How do you grip a patch of protein where greasy side chains lie among charged and polar ones? A binder has to cover the first kind without stranding the second away from water. That is the problem posed by a largely helical site on our target, a DUF2622 domain-containing protein from Enterobacterales.

Here is the target: MANFLVRVELYDASSEHYDDLYERMRAIGFHKEVNQGGKTYDLPTGTYVGTFNVDSLAVRIMVSAIADQLSSKAASVFTCSFDDWSAYLYTSS

And here is our starting minibinder, 66 residues long: SIDAMIAAFRFFLQLAAKIDHPDFKAIFNEFLDALEKDSFFKPRKSIKRKLKKFGKDHPQYAKLHQ

Folding the sequences together gives this model.
């Protein structure tokens, strides 16, 4: 099991396309929040985290497949596994 | 369809969390390679057949689909 960060940029996309992207990402087990100290914080738009027992190439292929349909050209997708993280983010609630 | 593709991804990811076997990994990698080459998702009969054979050959994993 590894934690993955994914950043997606859709081209010529509306806010509705990014909402749809989130629903697709959530459906495969990603979320757009992080938790620390009993609070939930929002990741920037197009940024997701999830925990899976696959390598980064598998994550990238799956994310490209769901994101490219929402983009005027192939979406930009970056993913990496991580252990340590730090952030300055706003709380979800 | 996008819904069928997402369902397939969820299925493989749930199995990958529970199965650590090279024959399963080979099937998953074959699915991903086909998806990368073809832009369009289509369930392949060979993938479905190989998954059924894997389940028959390794009954200890059959309950993981419930």
């Amino acid at each position: 099991m590894a934690n993955f960060l994914v950043r997606v940029e859709l081209y010529d996309a509306s806010s509705e396309h990014y909402d749809d992207l989130y629903e697709r990402m959530r459906a495969i087990g990603f979320h757009k929040e992080v938790n620390q100290g009993g609070k939930t914080y929002d990741l920037p738009t197009g940024t997701y985290v999830g925990t899976f027992n696959v390598d980064s190439l598998a994550v990238r292929i799956m994310v490209s497949a769901i994101a490219d349909q929402l983009s005027s050209k192939a979406a930009s997708v970056f993913t990496c596994s991580f252990d340590d993280w730090s952030a300055y983010l706003y709380t979800s609630s | 369809s996008i819904d069928a593709m997402i369902a397939a991804f969820r299925f493989f990811l749930q199995l990958a969390a529970k199965i650590d076997h090279p024959d399963f990994k080979a099937i998953f990698n074959e699915f991903l390679d086909a998806l990368e080459k073809d832009s369009f998702f289509k369930p392949r009969k060979s993938i479905k057949r190989k998954l059924k054979k894997f389940g028959k050959d390794h009954p200890q994993y059959a309950k993981l689909h419930q």

Every structure and binding outcome here is a computational estimate, and none has been measured. Each round alters the current lead, the best design so far, and only improvements carry forward.

We begin with R10→I, in the binder's first helix. The arginine lies against target A27 and I28 and hydrogen-bonds to the A27 backbone. Engineered into the starting design, the change greatly loosens predicted binding. No reliable complex emerges, so I can only suggest that this spot prefers a polar side chain.

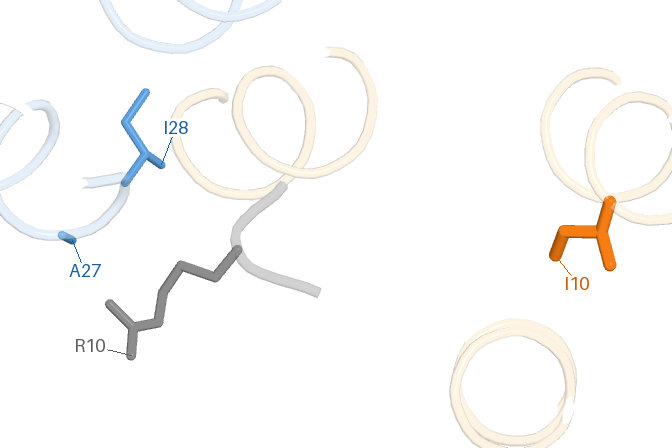
R10→I, laid onto the earlier pose, with the old side chain gray, the new one orange, and target A27 and I28 blue. These views use one predicted model apiece and draw its polar contacts as dashes; the text goes by what most predictions agree on, which may be fewer bonds.

Next is I2→Y, where the isoleucine touches target R24 and I66. The variant's predicted affinity is maintained. Tyrosine keeps R24, reaches target Q69 and hydrogen-bonds to the I66 backbone, apparently an even trade. We keep the isoleucine.

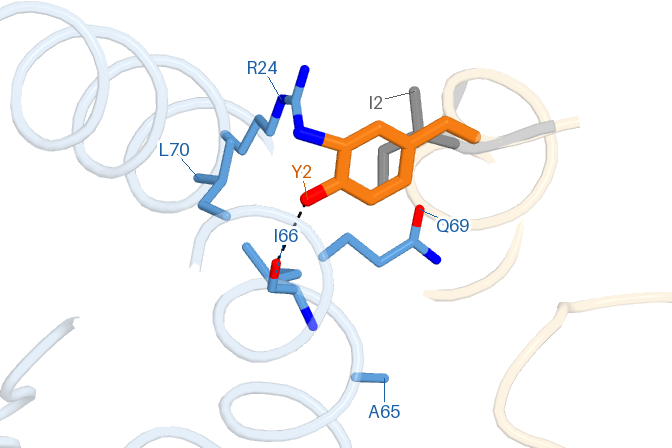
I2→Y among target R24, A65, I66, Q69 and L70.

Now take I6→F with A16→S. Binder I6 rests on target R24 and A27, while the backbone of A16 hydrogen-bonds to target N53. The pair is expected to make the binder far inferior to the current lead. It cannot be placed with confidence; the ring may be too bulky, but either change could be responsible.

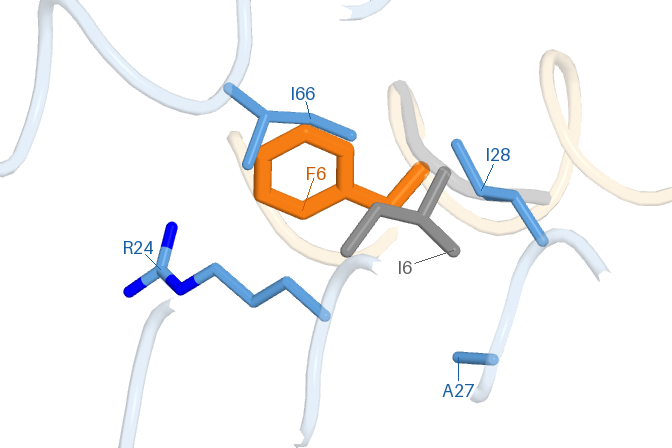
I6→F beside target R24, A27, I28 and I66.

The next round combines R10→L, at the arginine that bonds to target A27, with L13→F, at a leucine nestled against target F52, V54 and M62. Compared with the current lead, this is predicted to reduce affinity sharply. The binding geometry is uncertain. A greasy residue at position 10 may again be the trouble, so we cannot judge the phenylalanine separately.

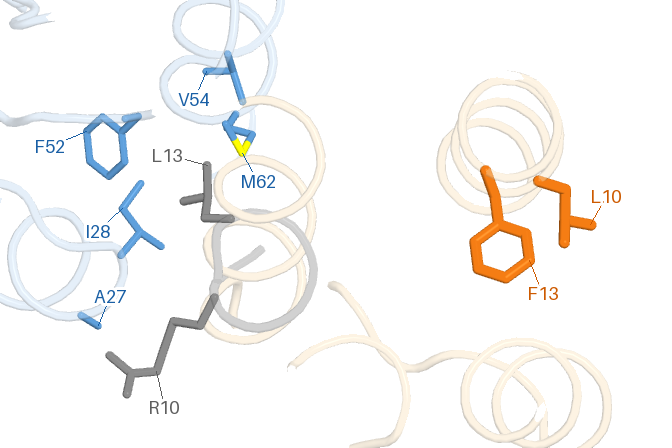
L13→F and R10→L, laid onto the earlier pose, with target A27, I28, F52, V54 and M62.

What about F9→I? This first-helix phenylalanine spans target I28, M62, A65 and I66. With isoleucine, the modelled binder may well hold the target more avidly. I9 touches just I28 and M62, and a few first-helix contacts fall away, but binder L32 and L35 now reach target M62. Perhaps the smaller side chain lets the second helix settle closer. This becomes the current lead.

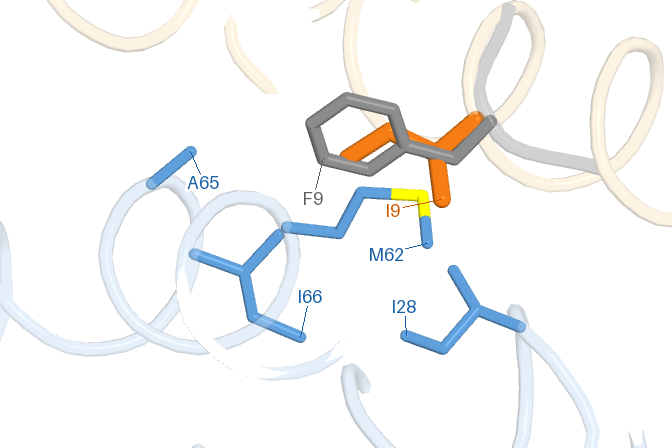
F9→I against target I28, M62, A65 and I66.

From there we try I9→Y with L32→M. Binder I9 meets target I28 and M62, and L32, on the second helix, meets target A58, I61 and M62. Built into the current lead, these changes severely loosen computed binding. No trustworthy arrangement is found. A ring at position 9 could bring crowding, though the methionine may contribute.

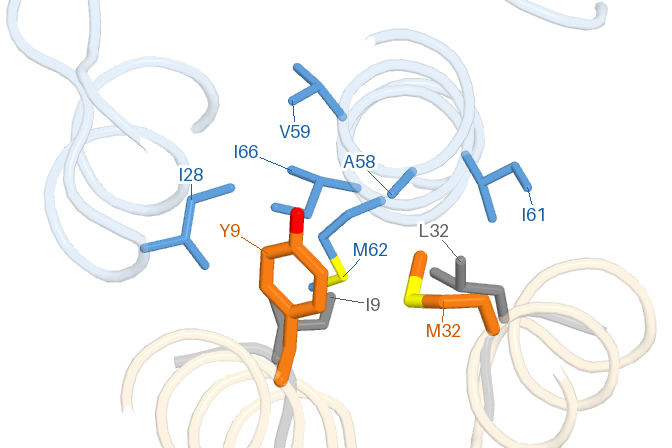
I9→Y and L32→M with target I28, A58, V59, I61, M62 and I66.

E36→K reverses a charge on the second helix, where glutamate forms a salt bridge with target R60 and leans on I61. The variant's computed affinity is about the same. The bridge goes while the I61 contact stays, suggesting that this ion pair contributes little overall. E36 remains.

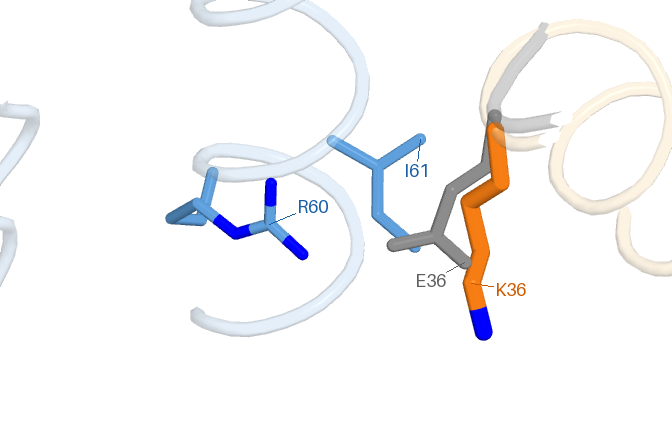
E36→K next to target R60 and I61.

Now consider L13→M with S39→L. Binder L13 sits on target F52, V54 and M62; S39, in the third helix, only grazes target Q69. Together they presumably make the binder inferior to the current lead in predicted binding. Methionine loses V54, and L39 finds no lasting partner. Leucine's branched shape may fit position 13 better, although the two changes are not separated.

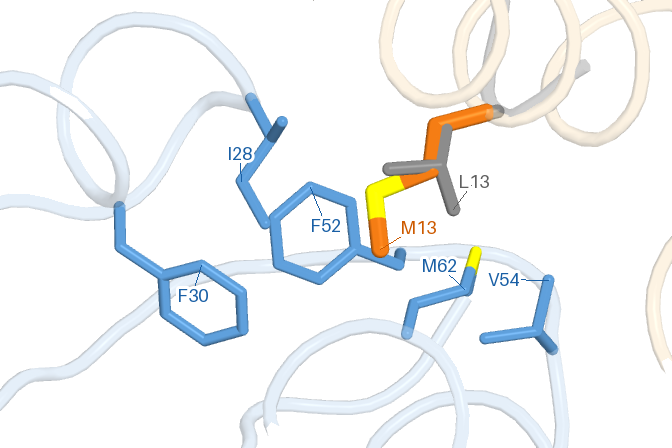
L13→M amid target I28, F30, F52, V54 and M62.

L32→F enlarges the leucine that contacts target A58, I61 and M62. Compared with the current lead, it is predicted to reduce affinity. The ring keeps I61 and M62 but gives up A58, so a flat aromatic group probably matches this stretch of helix less well.

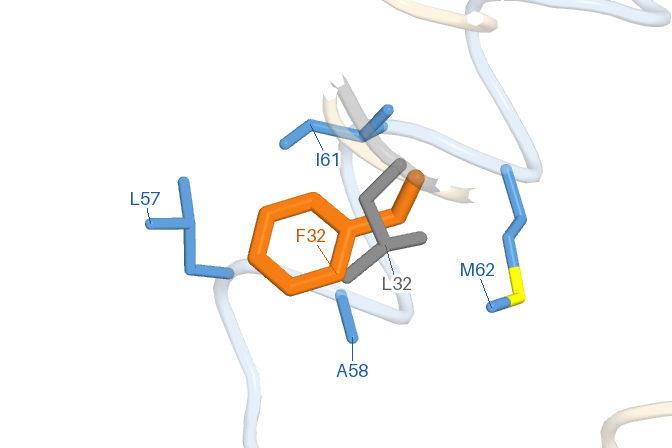
L32→F alongside target L57, A58, I61 and M62.

We return to position 10 with R10→T. In the current lead, the arginine merely brushes target A27 and I28. With threonine, the binder is expected to bind much as before. T10 hydrogen-bonds to the A27 backbone, so a small polar residue seems sufficient in this setting. We stay with arginine.

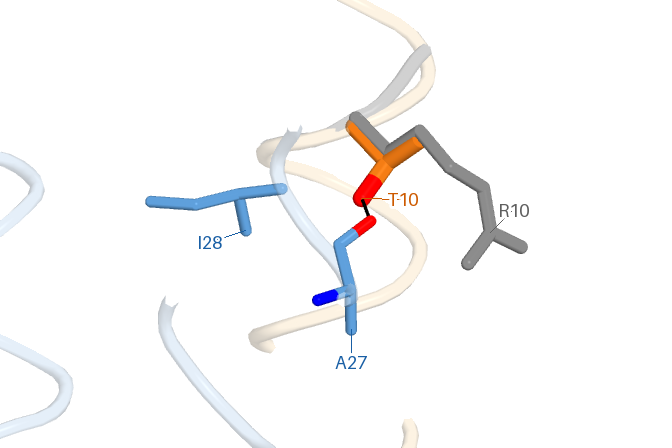
R10→T near target A27 and I28.

L32→I moves the branch point of the side chain lying on target A58, I61 and M62. Introduced into the current lead, the change preserves predicted binding. Isoleucine keeps the same partners, which suggests that either branched aliphatic shape fits. Leucine stays in place.

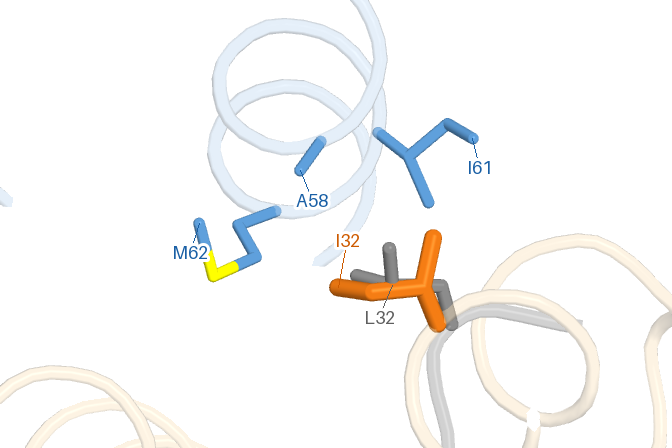
L32→I facing target A58, I61 and M62.

Next come I6→R and E36→I. Binder I6 now touches target R24, while E36 pairs with target R60 and contacts I61. The variant's predicted affinity falls steeply, and there is no dependable structure to inspect. Placing arginine beside R24 could cause repulsion, but I cannot separate that from the change at position 36.

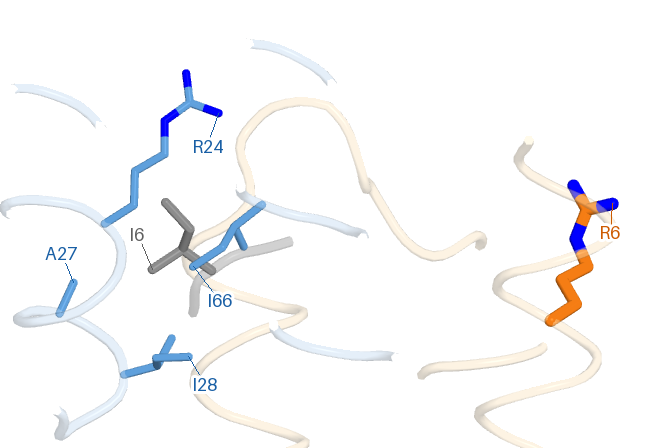
I6→R, laid onto the earlier pose, with target R24, A27, I28 and I66.

Now we have D38→K, in a loop, and P43→K, in the third helix. Neither original residue makes sustained contact with the target. In predicted binding, the pair makes the binder far superior to the current lead. Neither lysine has a steady partner either, so contacts do not explain it. Added positive charge might suit the target, or replacing proline might steady the helix. Both changes carry forward in the new lead.

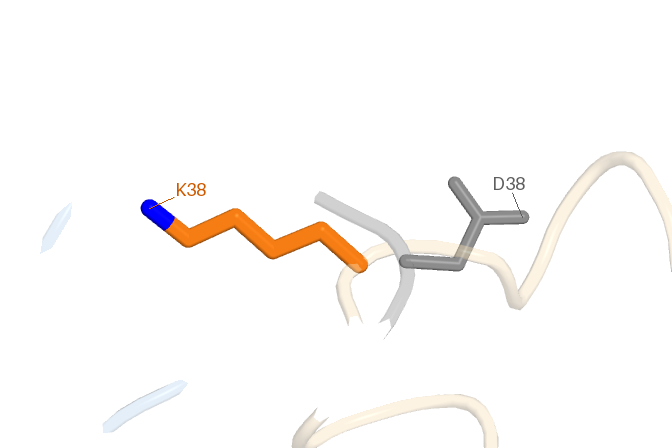
D38→K, with no target residue close enough to draw.

On that background we try I9→F with A17→H. Binder I9 lies against target I28 and M62, and A17 skims target M1 and N53. Relative to the current lead, the combination is predicted to reduce affinity greatly. Both new residues keep those partners, but binder L13 and F28 lose target M62, and binder M5 loses target A65, despite gains at binder I2 and I6. The ring may be displacing its neighbours, though histidine could share the blame.

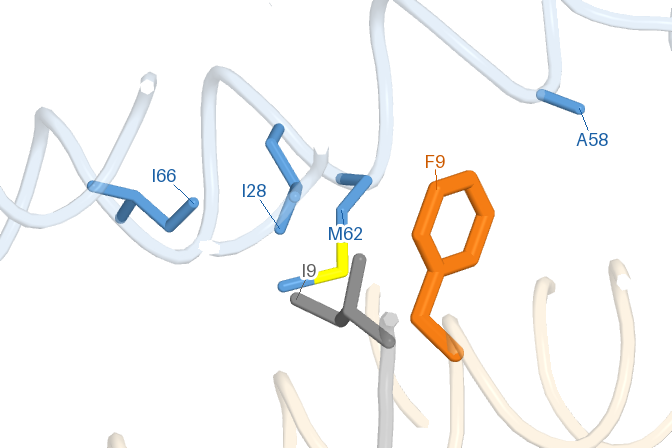
I9→F with target I28, A58, M62 and I66.

H65→V alters the binder's fourth helix, where the histidine has no regular contact with the target. With valine, the modelled binder may well bind more avidly. Valine also stays off the target, but binder K38 now forms a salt bridge with target D68. The benefit is presumably indirect, perhaps through a small shift in the binder's fold. This is now the current lead.

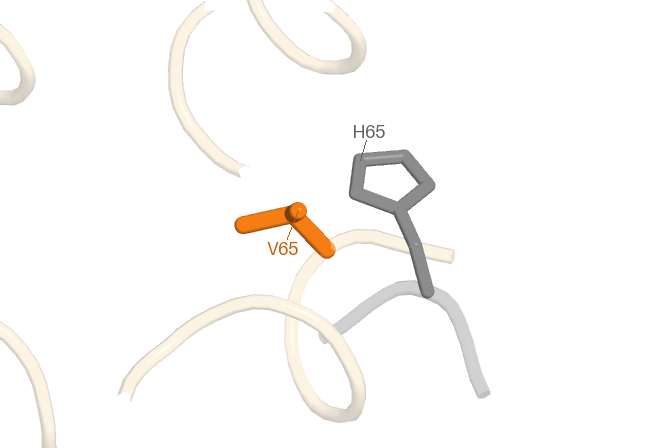
H65→V, with the old binder laid onto the new pose and no target residue near enough to draw.

R44→E reverses a third-helix charge that has no stable partner on the target. Engineered into the current lead, it leaves computed binding essentially intact. Glutamate finds no partner either, which argues against overall positive charge being all that matters. We retain R44.

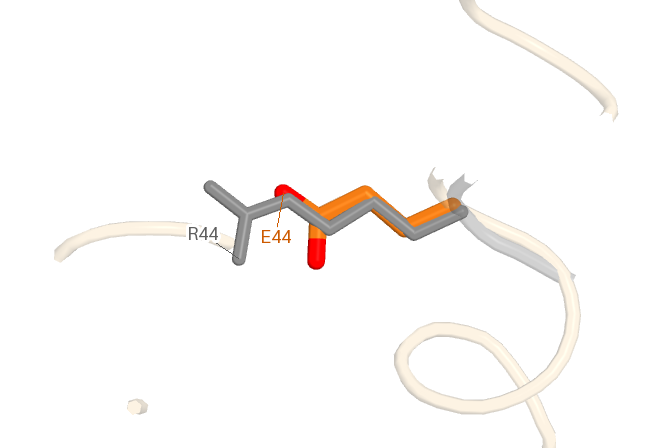
R44→E, with no target residue within drawing range.

Take L13→Y together with L35→M. Binder L13 covers target F52, V54 and M62, and L35 covers target I61, M62 and A65. The variant's modelled affinity drops a long way. Tyrosine keeps its predecessor's partners and adds target I28, while methionine loses I61. Burying a bulky polar ring could be costly, as could the thinner packing at position 35.

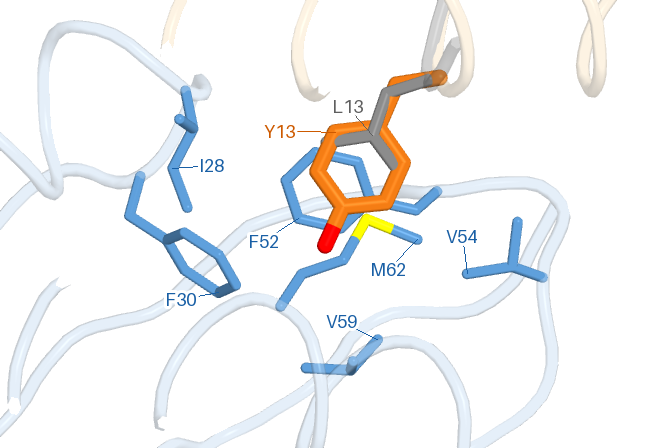
L13→Y surrounded by target I28, F30, F52, V54, V59 and M62.

Then there is I6→A with L13→M, replacing the isoleucine on target R24 and the leucine on target F52, V54 and M62. The pair is expected to leave the binder inferior to the current lead. Alanine gives up R24 and only brushes target I28 and I66, and methionine again misses V54. Either loss of packing could account for the result.

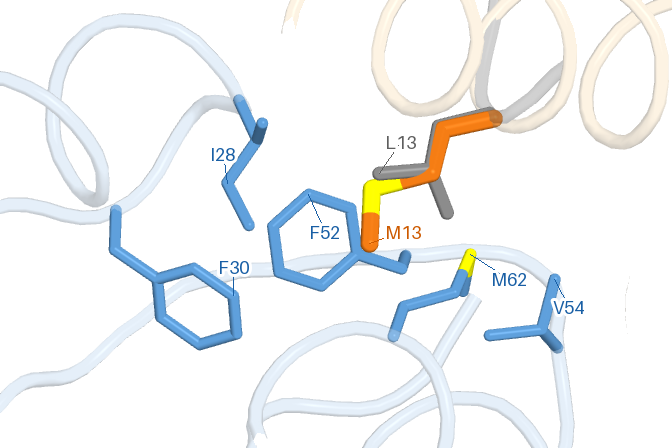
L13→M beside target I28, F30, F52, V54 and M62.

The best design overall therefore carries F9→I, D38→K, P43→K and H65→V. It is predicted to bind far better than the start, with a confidently modelled interface.

Here is its sequence: SIDAMIAAIRFFLQLAAKIDHPDFKAIFNEFLDALEKKSFFKKRKSIKRKLKKFGKDHPQYAKLVQ

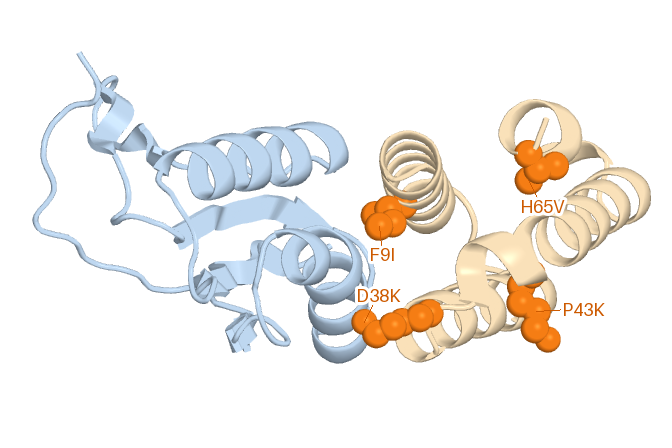
The whole final complex, with the target pale blue, the binder pale orange, and side chains that differ from the start as orange spheres.

So what does this target want? The predictions favor medium-sized, branched aliphatic side chains gathered around target M62: isoleucine at binder position 9, leucine at 13 reaching target F52 and V54, and leucine or isoleucine at 32 against target A58 and I61. Binder F28, L35 and M5 complete that hydrophobic face, while I2 and I6 rest on target R24.

Around the edge, the favored design has a backbone hydrogen bond from binder A16 to target N53, a polar residue at position 10, and K38 paired with target D68. The bridge from binder E36 to target R60 appears dispensable. The predictions also favor lysines at 38 and 43, tested only together, and valine at 65, so positions outside the hydrophobic face deserve attention.

They disfavor aromatic rings at binder positions 9 and 32 and, at least in the starting design, a greasy residue at 10. Replacing I6 or L13 also looks risky, though that evidence comes entirely from paired changes.